# Antibody Fv substitutions against a Methylobacterium DUF6894 domain-containing protein

Target, a DUF6894 domain-containing protein from Methylobacterium: MPQRYFFRLVHAETVIEDPTGVVADDLDQALVEALAAIAELRTEGELPGDAGDWQLEIKDEAGILLSTLHLD

Starting Fv, numbered sequentially along each chain: VH: DVQLQESGPSLVKPSQTLSLTCSVTGDASKIKYISWIRKFPGNRLEYMGYVQKQGMIFYNPSLKSRISITRDTSKNQYYLDLNSVTTEDTATYYCANPLRGYWGQGTLVTVSA VL: DIVLTQSPATLSVTPGNSVSLSCRASQSISSYLHWYQQKSHESPRLLIKYASTLVSGIPSRFSGSGSGTDFTLSINSVETEDFGMYFCQQNYELPMTFGGGTKLEIK

Here is the predicted structure of the unmutated complex.
């Protein structure tokens, strides 16, 4: 069943987030869409060159953390 | 090609909300996000934040409680709201894709009683 | 926030001479440093990306160099159209920041 997922990229105190969220069939599809958006930010120079320990957080509509992924 | 243009009021009173629109014309498919940048009197530039078409948003922490950047992809428009303005918010405001070299003409907003 | 310090604040030059503008970062930013020109009543114009990559359409008399904390914009044989403000900008970390600018003016 589709549901809405919310994304945050966090590094120290810096946050990049999608507060509107995206509707996806499941967590795997939501992750695919988040990673595509992140790759575009890198291409446009809007994701910083210091890209070490960024964490991607994915939450559901209830605010429950579903996944955390370290990005390199 | 792509053109960016800022629009909105040139005068805002203190404590009100400053609201600006960035309109994208021409080949809008080339624009994947819009940044807002302002230039204060004295030539100091400040990067305010951005919104990606897909929805990812960054706000400069110095503005976090006051700033909202949104978009309407069906109109190719991007919006800046800055709440609770003071005279220190007087600046020329630009919408831009800085590293692609696309900048609007800029719009001067004066905050004055 | 990463502070970018540009020097000198004002640089006077006779057309035909060459100049160098300095931008120093408060911490290493690798090569994540970009240069803009802004003339009166105009929007910024991107000149150099990533320290040394000349943007398409920018005259070859402009060049950039440096890495880490020290960066230089060089203009070989300044032309009258080159007078105006020059800003450096970093995208190594958020928020992205700009230098305070160097005014290039006729001597």
């Amino acid at each position: 069943m589709p549901q809405r997922y919310f994304f945050r990229l966090v590094h120290a105190e810096t946050v990049i987030e999608d507060p509107t969220g995206v509707v996806a069939d499941d967590l795997d599809q939501a992750l695919v869409e988040a990673l595509a958006a992140i790759a575009e930010l890198r291409t446009e120079g809007e994701l910083p060159g210091d890209a070490g320990d960024w964490q991607l957080e994915i939450k559901d509509e209830a605010g429950i953390l579903l996944s955390t992924l370290h990005l390199d | 090609d792509v053109q960016l243009q800022e629009s909105g009021p040139s005068l805002v009173k203190p404590s009100q909300t400053l609201s600006l629109t960035c309109s994208v014309t021409g080949d809008a498919s080339k624009i994947k996000y819009i940044s807002w940048i302002r230039k204060f009197p004295g030539n100091r530039l400040e990067y305010m934040g951005y919104v990606q078409k897909q929805g990812m948003i960054f706000y400069n922490p110095s503005l976090k409680s006051r700033i909202s950047i949104t978009r309407d992809t069906s109109k190719n428009q991007y919006y800046l709201d800055l709440n609770s303005v003071t005279t220190e918010d007087t600046a020329t405001y630009y919408c831009a894709n800085p590293l692609r070299g696309y900048w609007g003409q800029g719009t001067l907003v004066t905050v004055s009683a | 926030d990463i502070v970018l310090t540009q020097s000198p604040a004002t640089l006077s030059v006779t057309p035909g001479n060459s100049v160098s503008l300095s931008c120093r970062a408060s911490q290493s930013i690798s090569s994540y440093l970009h240069w803009y020109q802004q003339k009166s009543h105009e929007s910024p114009r991107l000149l150099i990306k990533y320290a040394s990559t000349l943007v398409s359409g920018i005259p070859s008399r402009f060049s950039g160099s440096g890495s880490g904390t020290d960066f230089t914009l060089s203009i070989n044989s300044v032309e009258t159209e080159d007078f105006g403000m020059y800003f450096c900008q970093q995208n190594y970390e958020l928020p992205m920041t700009f230098g305070g600018g160097t005014k290039l003016e006729i001597k």

All structures and outcomes here were computed by structure prediction, and none was tested experimentally.

## Candidate 1: heavy Y50L

Given heavy Y50L, the variant was expected to fall far short of the baseline in binding the target. Heavy Tyr50, in CDR-H2, had rested against target Leu41 and Glu46 and hydrogen-bonded to the Glu46 backbone. Leucine offered neither ring nor hydroxyl, and the complex could not be placed reliably.

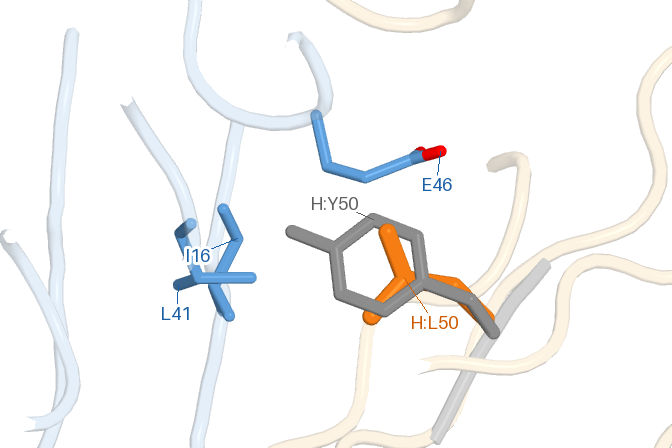
Heavy Y50L near target Ile16, Leu41 and Glu46, with the old side chain gray, the new one orange and target residues blue. These views use one predicted model apiece and draw its polar contacts as dashes; only those that persist from model to model count as bonds in the text.

## Candidate 2: heavy F58Y

Once heavy F58Y was introduced, the predicted interaction persisted essentially unaltered, and the baseline stayed. Like phenylalanine, tyrosine at this CDR-H2 position lay against Thr14 and Ile16 on a target strand. Its hydroxyl found no partner, so the shared ring seemed to do the work.

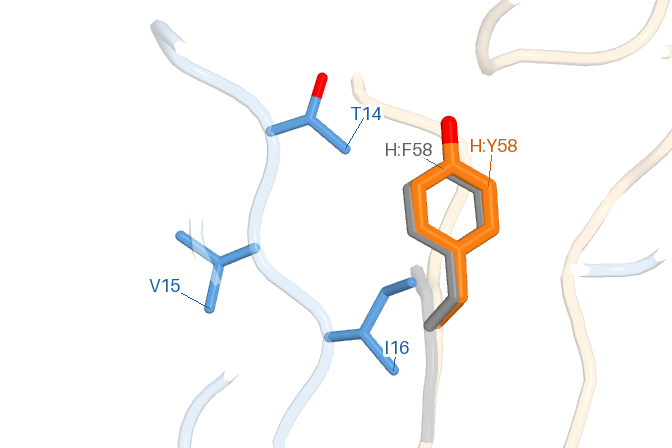
Heavy F58Y beside target Thr14, Val15 and Ile16.

## Candidate 3: heavy Y50D

The heavy Y50D variant's modelled binding underperformed the baseline by a wide margin. No trustworthy pose emerged. Aspartate was probably too short to replace tyrosine's contacts, and it would have brought a negative charge toward target Glu46.

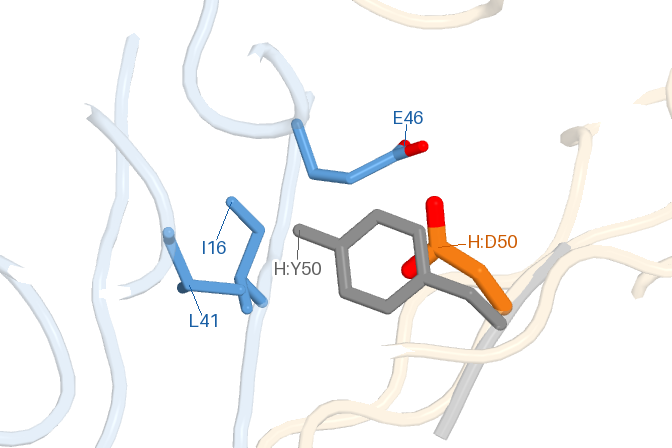
Heavy Y50D, overlaid on the earlier design's pose, with target Ile16, Leu41 and Glu46.

## Candidate 4: heavy S35T

With heavy S35T, the variant was expected to bind about as well as the baseline, which was retained. Threonine preserved the hydrogen bond from this CDR-H1 position to target Glu46. The site apparently had room for an extra methyl group but gained little from it.

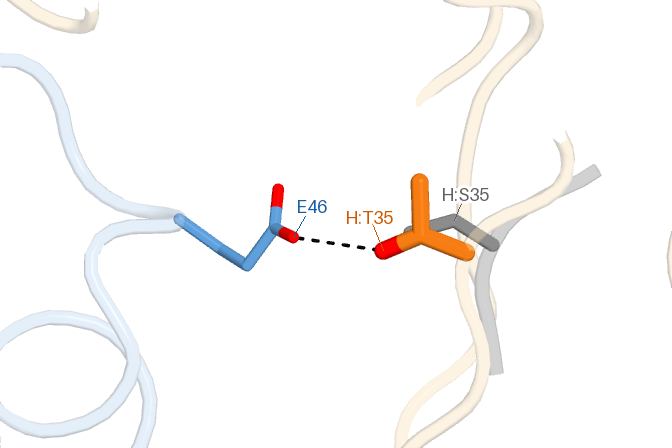
Heavy S35T next to target Glu46.

## Candidate 5: heavy F58G

Once heavy F58G was introduced, the predicted interaction weakened sharply. Glycine removed the ring that had covered target Thr14 and Ile16, and the binding geometry became uncertain. Since tyrosine had been tolerated, lost aromatic bulk was a likely cause, though added backbone flexibility could have contributed.

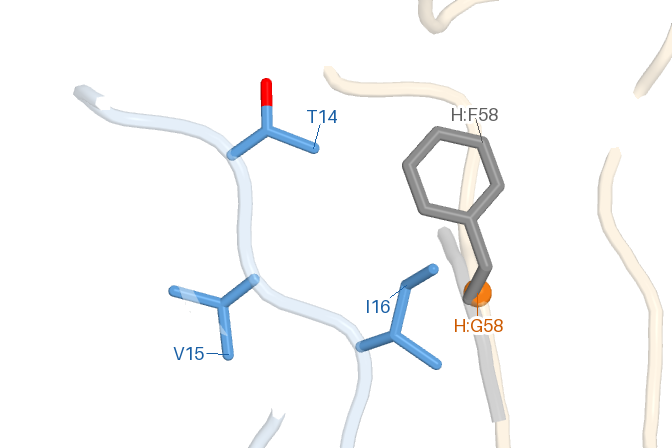
Heavy F58G with target Thr14, Val15 and Ile16.

## Candidate 6: heavy K32H

The heavy K32H variant's computed binding paralleled the baseline, and the substitution was not kept. Histidine maintained this CDR-H1 position's contact with Glu40 on the target helix and added a hydrogen bond to it. Heavy Gln52 lost its own bond to Glu40, so the changes may have cancelled.

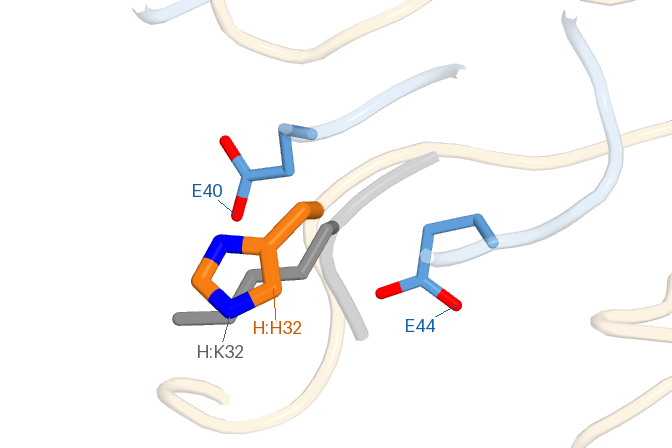
Heavy K32H near target Glu40 and Glu44.

## Candidate 7: heavy I57T

Given heavy I57T, the variant was expected to roughly equal the baseline, which remained in place. Threonine gave up isoleucine's contact with target Pro19 but kept the backbone-to-backbone hydrogen bond with target Glu17. This CDR-H2 position appeared to contribute mainly through its main chain.

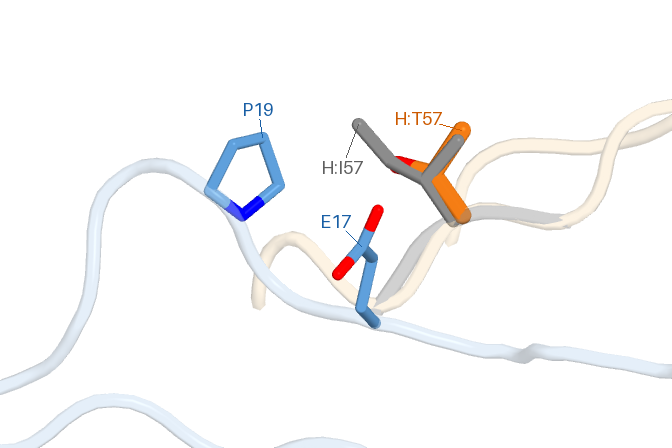
Heavy I57T alongside target Glu17 and Pro19.

## Candidate 8: heavy S35E

Once heavy S35E was introduced, the modelled interaction weakened. Serine's hydrogen bond to target Glu46 gave way to a close approach of like charges, and heavy framework Tyr47 also lost its bond to Glu46. Repulsion and extra length plausibly disturbed a site that suited the small hydroxyl side chains of serine and threonine.

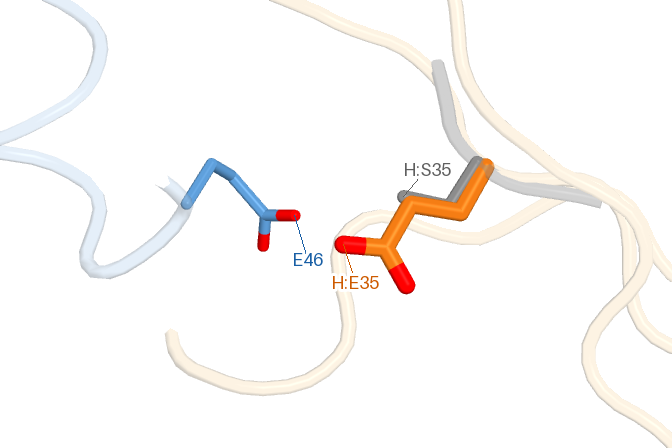
Heavy S35E facing target Glu46.

## Candidate 9: heavy M56Y

The heavy M56Y variant's predicted binding underperformed the baseline. Heavy Met56, in CDR-H2, had touched target Leu9, Ile16 and Asp18. Tyrosine lost Leu9 but reached target Phe7, Glu17 and the helix residues Ala37, Ile38 and Leu41, while heavy Gln52 lost its bond to target Glu40. The broader contact did not pay, perhaps because it put an unpaired hydroxyl into a largely hydrophobic pocket.

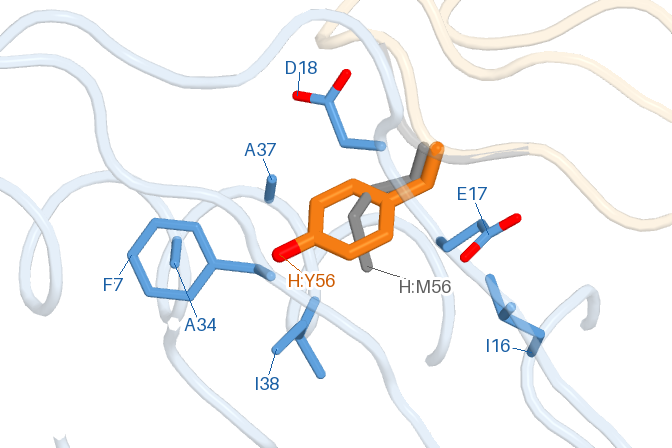
Heavy M56Y among target Phe7, Ile16, Glu17, Asp18, Ala34, Ala37 and Ile38.

## Candidate 10: light M96F

Given light M96F, the variant was expected to surpass the baseline by a large margin, and it became the new baseline. Methionine at this CDR-L3 position had contacted only target Glu46, whereas phenylalanine also reached target Pro48. Light Leu94 gained contact with target Trp54, and heavy Met56 with target Glu17.

Those secondary gains had also appeared with heavy S35T, without benefit, so the ring itself was the likelier explanation. Aromatic rings fit well against proline, and this one probably filled space beside the target loop more snugly than flexible methionine had.

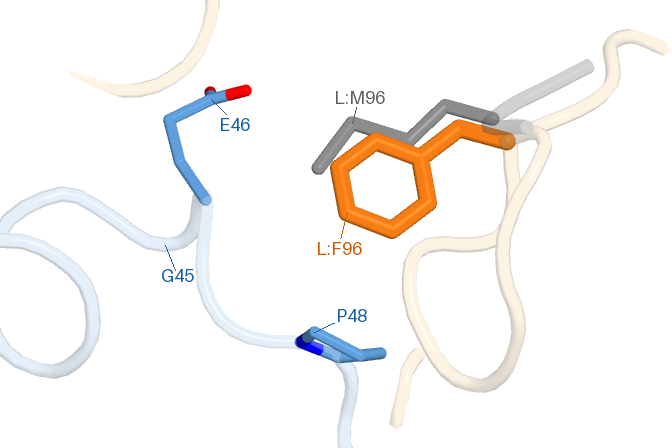
Light M96F beside target Gly45, Glu46 and Pro48.

## Candidate 11: heavy M56F with light Phe96

Once heavy M56F was introduced, the predicted interaction stayed about the same, and the baseline kept methionine. Phenylalanine held the existing contacts, including target Leu9, and extended to target Phe7, Ala37, Ile38 and Leu41. However, heavy Gln52 lost its bond to target Glu40, and heavy Phe58 lost contact with target Ile16. Fuller occupation of the pocket seemed to come at the neighbours' expense.

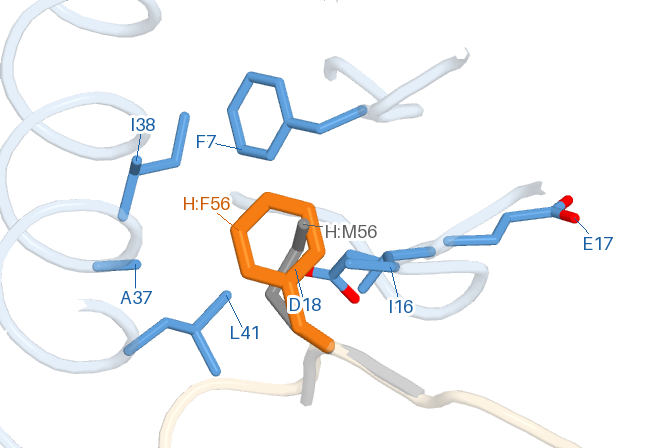
Heavy M56F among target Phe7, Ile16, Glu17, Asp18, Ala37, Ile38 and Leu41.

## Candidate 12: heavy Y50Q

The heavy Y50Q variant's modelled binding fell far below the baseline. Glutamine could in principle have donated a hydrogen bond to the target Glu46 backbone, yet no dependable pose resulted. With hydrophobic, acidic and neutral polar replacements all faring poorly, the position appeared to need tyrosine's combination of ring and well-placed hydroxyl.

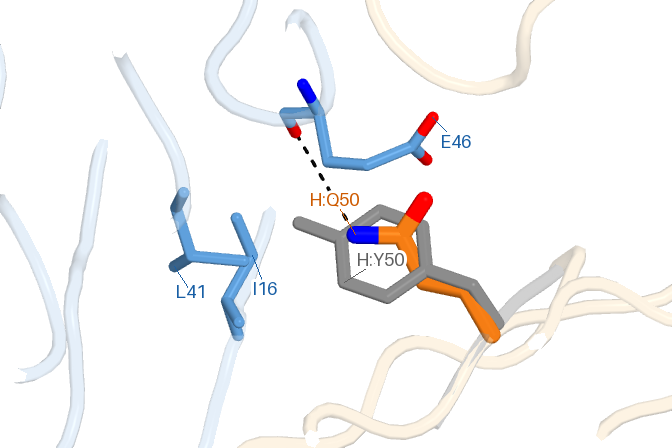
Heavy Y50Q near target Ile16, Leu41 and Glu46.

## Candidate 13: heavy Y33T

With heavy Y33T, the variant was expected to surpass the baseline in binding, and it was carried forward. Heavy Tyr33, in CDR-H1, had lain against target Glu44 and Glu46 and hydrogen-bonded to Glu46. Threonine still touched both but bonded to Glu44 instead, through side chain and backbone alike. Heavy Asn97 in CDR-H3 also gained a bond to Glu44, and heavy Met56 reached target Leu41. The smaller residue may have let the end of the target helix settle closer to these donors.

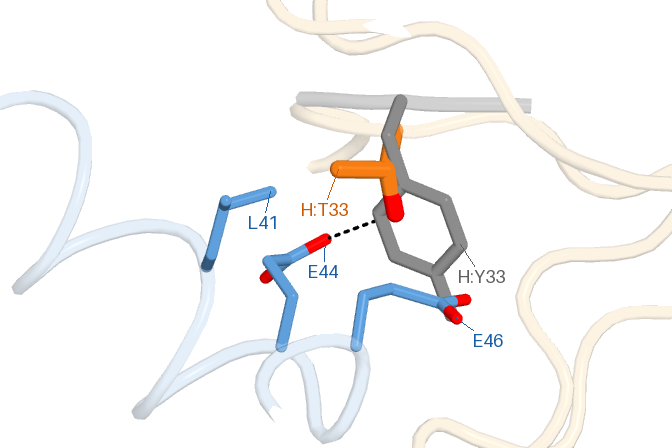
Heavy Y33T with target Leu41, Glu44 and Glu46.

## Candidate 14: heavy M56F with heavy Thr33 and light Phe96

Once heavy M56F was introduced on this baseline, the predicted interaction strengthened, and the substitution was adopted. Phenylalanine dropped methionine's contact with target Glu17 but added target Phe7, Ala37 and Ile38. Heavy Gln54 formed new hydrogen bonds to target Asp18 and the Gly21 backbone, and touched target Val22. Heavy Thr33 kept its bonds to target Glu44 but no longer nestled against it.

Heavy Gln52 lost its bond to the target Ala37 backbone but, unlike in candidate 11, kept the one to Glu40. Heavy Y33T was the only sequence difference between the two candidates, which suggested that it let the interface accommodate the ring more favorably.

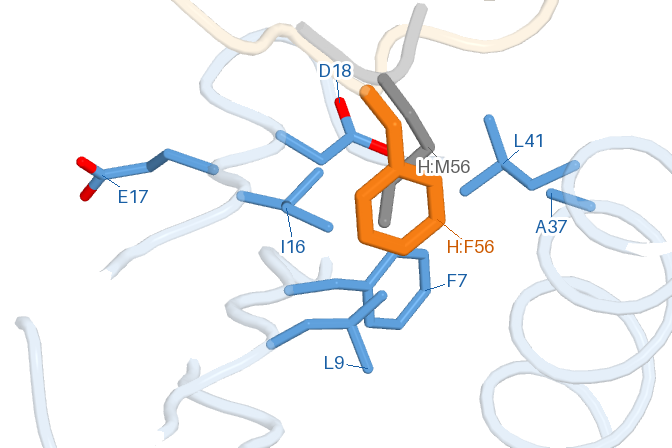
Heavy M56F among target Phe7, Leu9, Ile16, Glu17, Asp18, Ala37 and Leu41.

## Candidate 15: light E93R

The light E93R variant's computed binding paralleled the baseline, which was left unchanged. Arginine at this CDR-L3 position replaced a like-charge approach to target Asp50 with a salt bridge, while light Leu94 lost contact with target Trp54. The contacts did not clearly explain why the better charge pairing brought no gain.

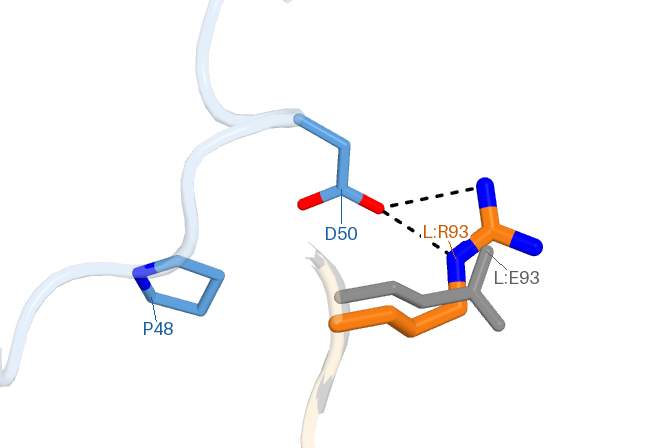
Light E93R near target Pro48 and Asp50.

## Final design

The best design, candidate 14, combined heavy Y33T, heavy M56F and light M96F. It was predicted to bind far better than the starting Fv, with a confidently modelled interface.

Final sequence: VH: DVQLQESGPSLVKPSQTLSLTCSVTGDASKIKTISWIRKFPGNRLEYMGYVQKQGFIFYNPSLKSRISITRDTSKNQYYLDLNSVTTEDTATYYCANPLRGYWGQGTLVTVSA VL: DIVLTQSPATLSVTPGNSVSLSCRASQSISSYLHWYQQKSHESPRLLIKYASTLVSGIPSRFSGSGSGTDFTLSINSVETEDFGMYFCQQNYELPFTFGGGTKLEIK

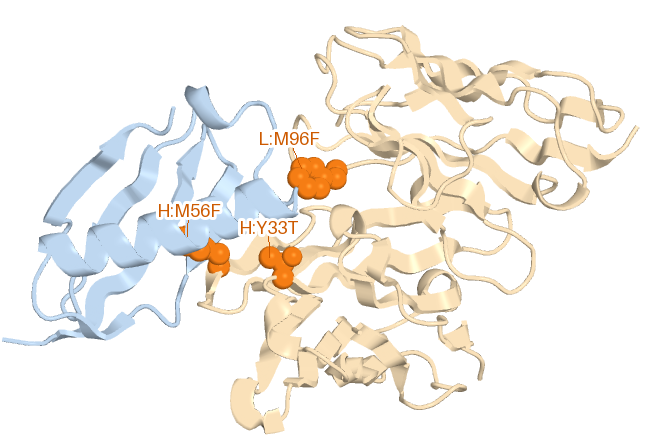
The final complex, with the target pale blue, the binder pale orange and side chains that differ from the start as orange spheres.

## What the predictions favored

The predictions favored neutral hydrogen-bond donors around the target's acidic residues. Target Glu46 was held by heavy Tyr47, heavy Tyr50 and a small hydroxyl side chain at heavy 35. Target Glu44 suited threonine at heavy 33, alongside heavy Asn97 and a salt bridge from heavy Arg100. Backbone bonds linked heavy Ile57 to target Glu17, and light Asn91 and Tyr92 to the target loop around Gly49.

Nonpolar patches favored aromatic rings: phenylalanine at light 96 against target Pro48, and phenylalanine or tyrosine at heavy 58 over target Thr14 and Ile16. The pocket lined by target Phe7, Leu9, Ile16, Ala37, Ile38 and Leu41 preferred phenylalanine at heavy 56, but only once heavy Thr33 was present.

The models argued against replacing heavy Tyr50, removing the ring at heavy 58 or placing an acid near target Glu46. Tyrosine at heavy 56 was also disfavored in the one background tested. An added hydrogen bond at heavy 32 or salt bridge at light 93 did not by itself improve predicted binding.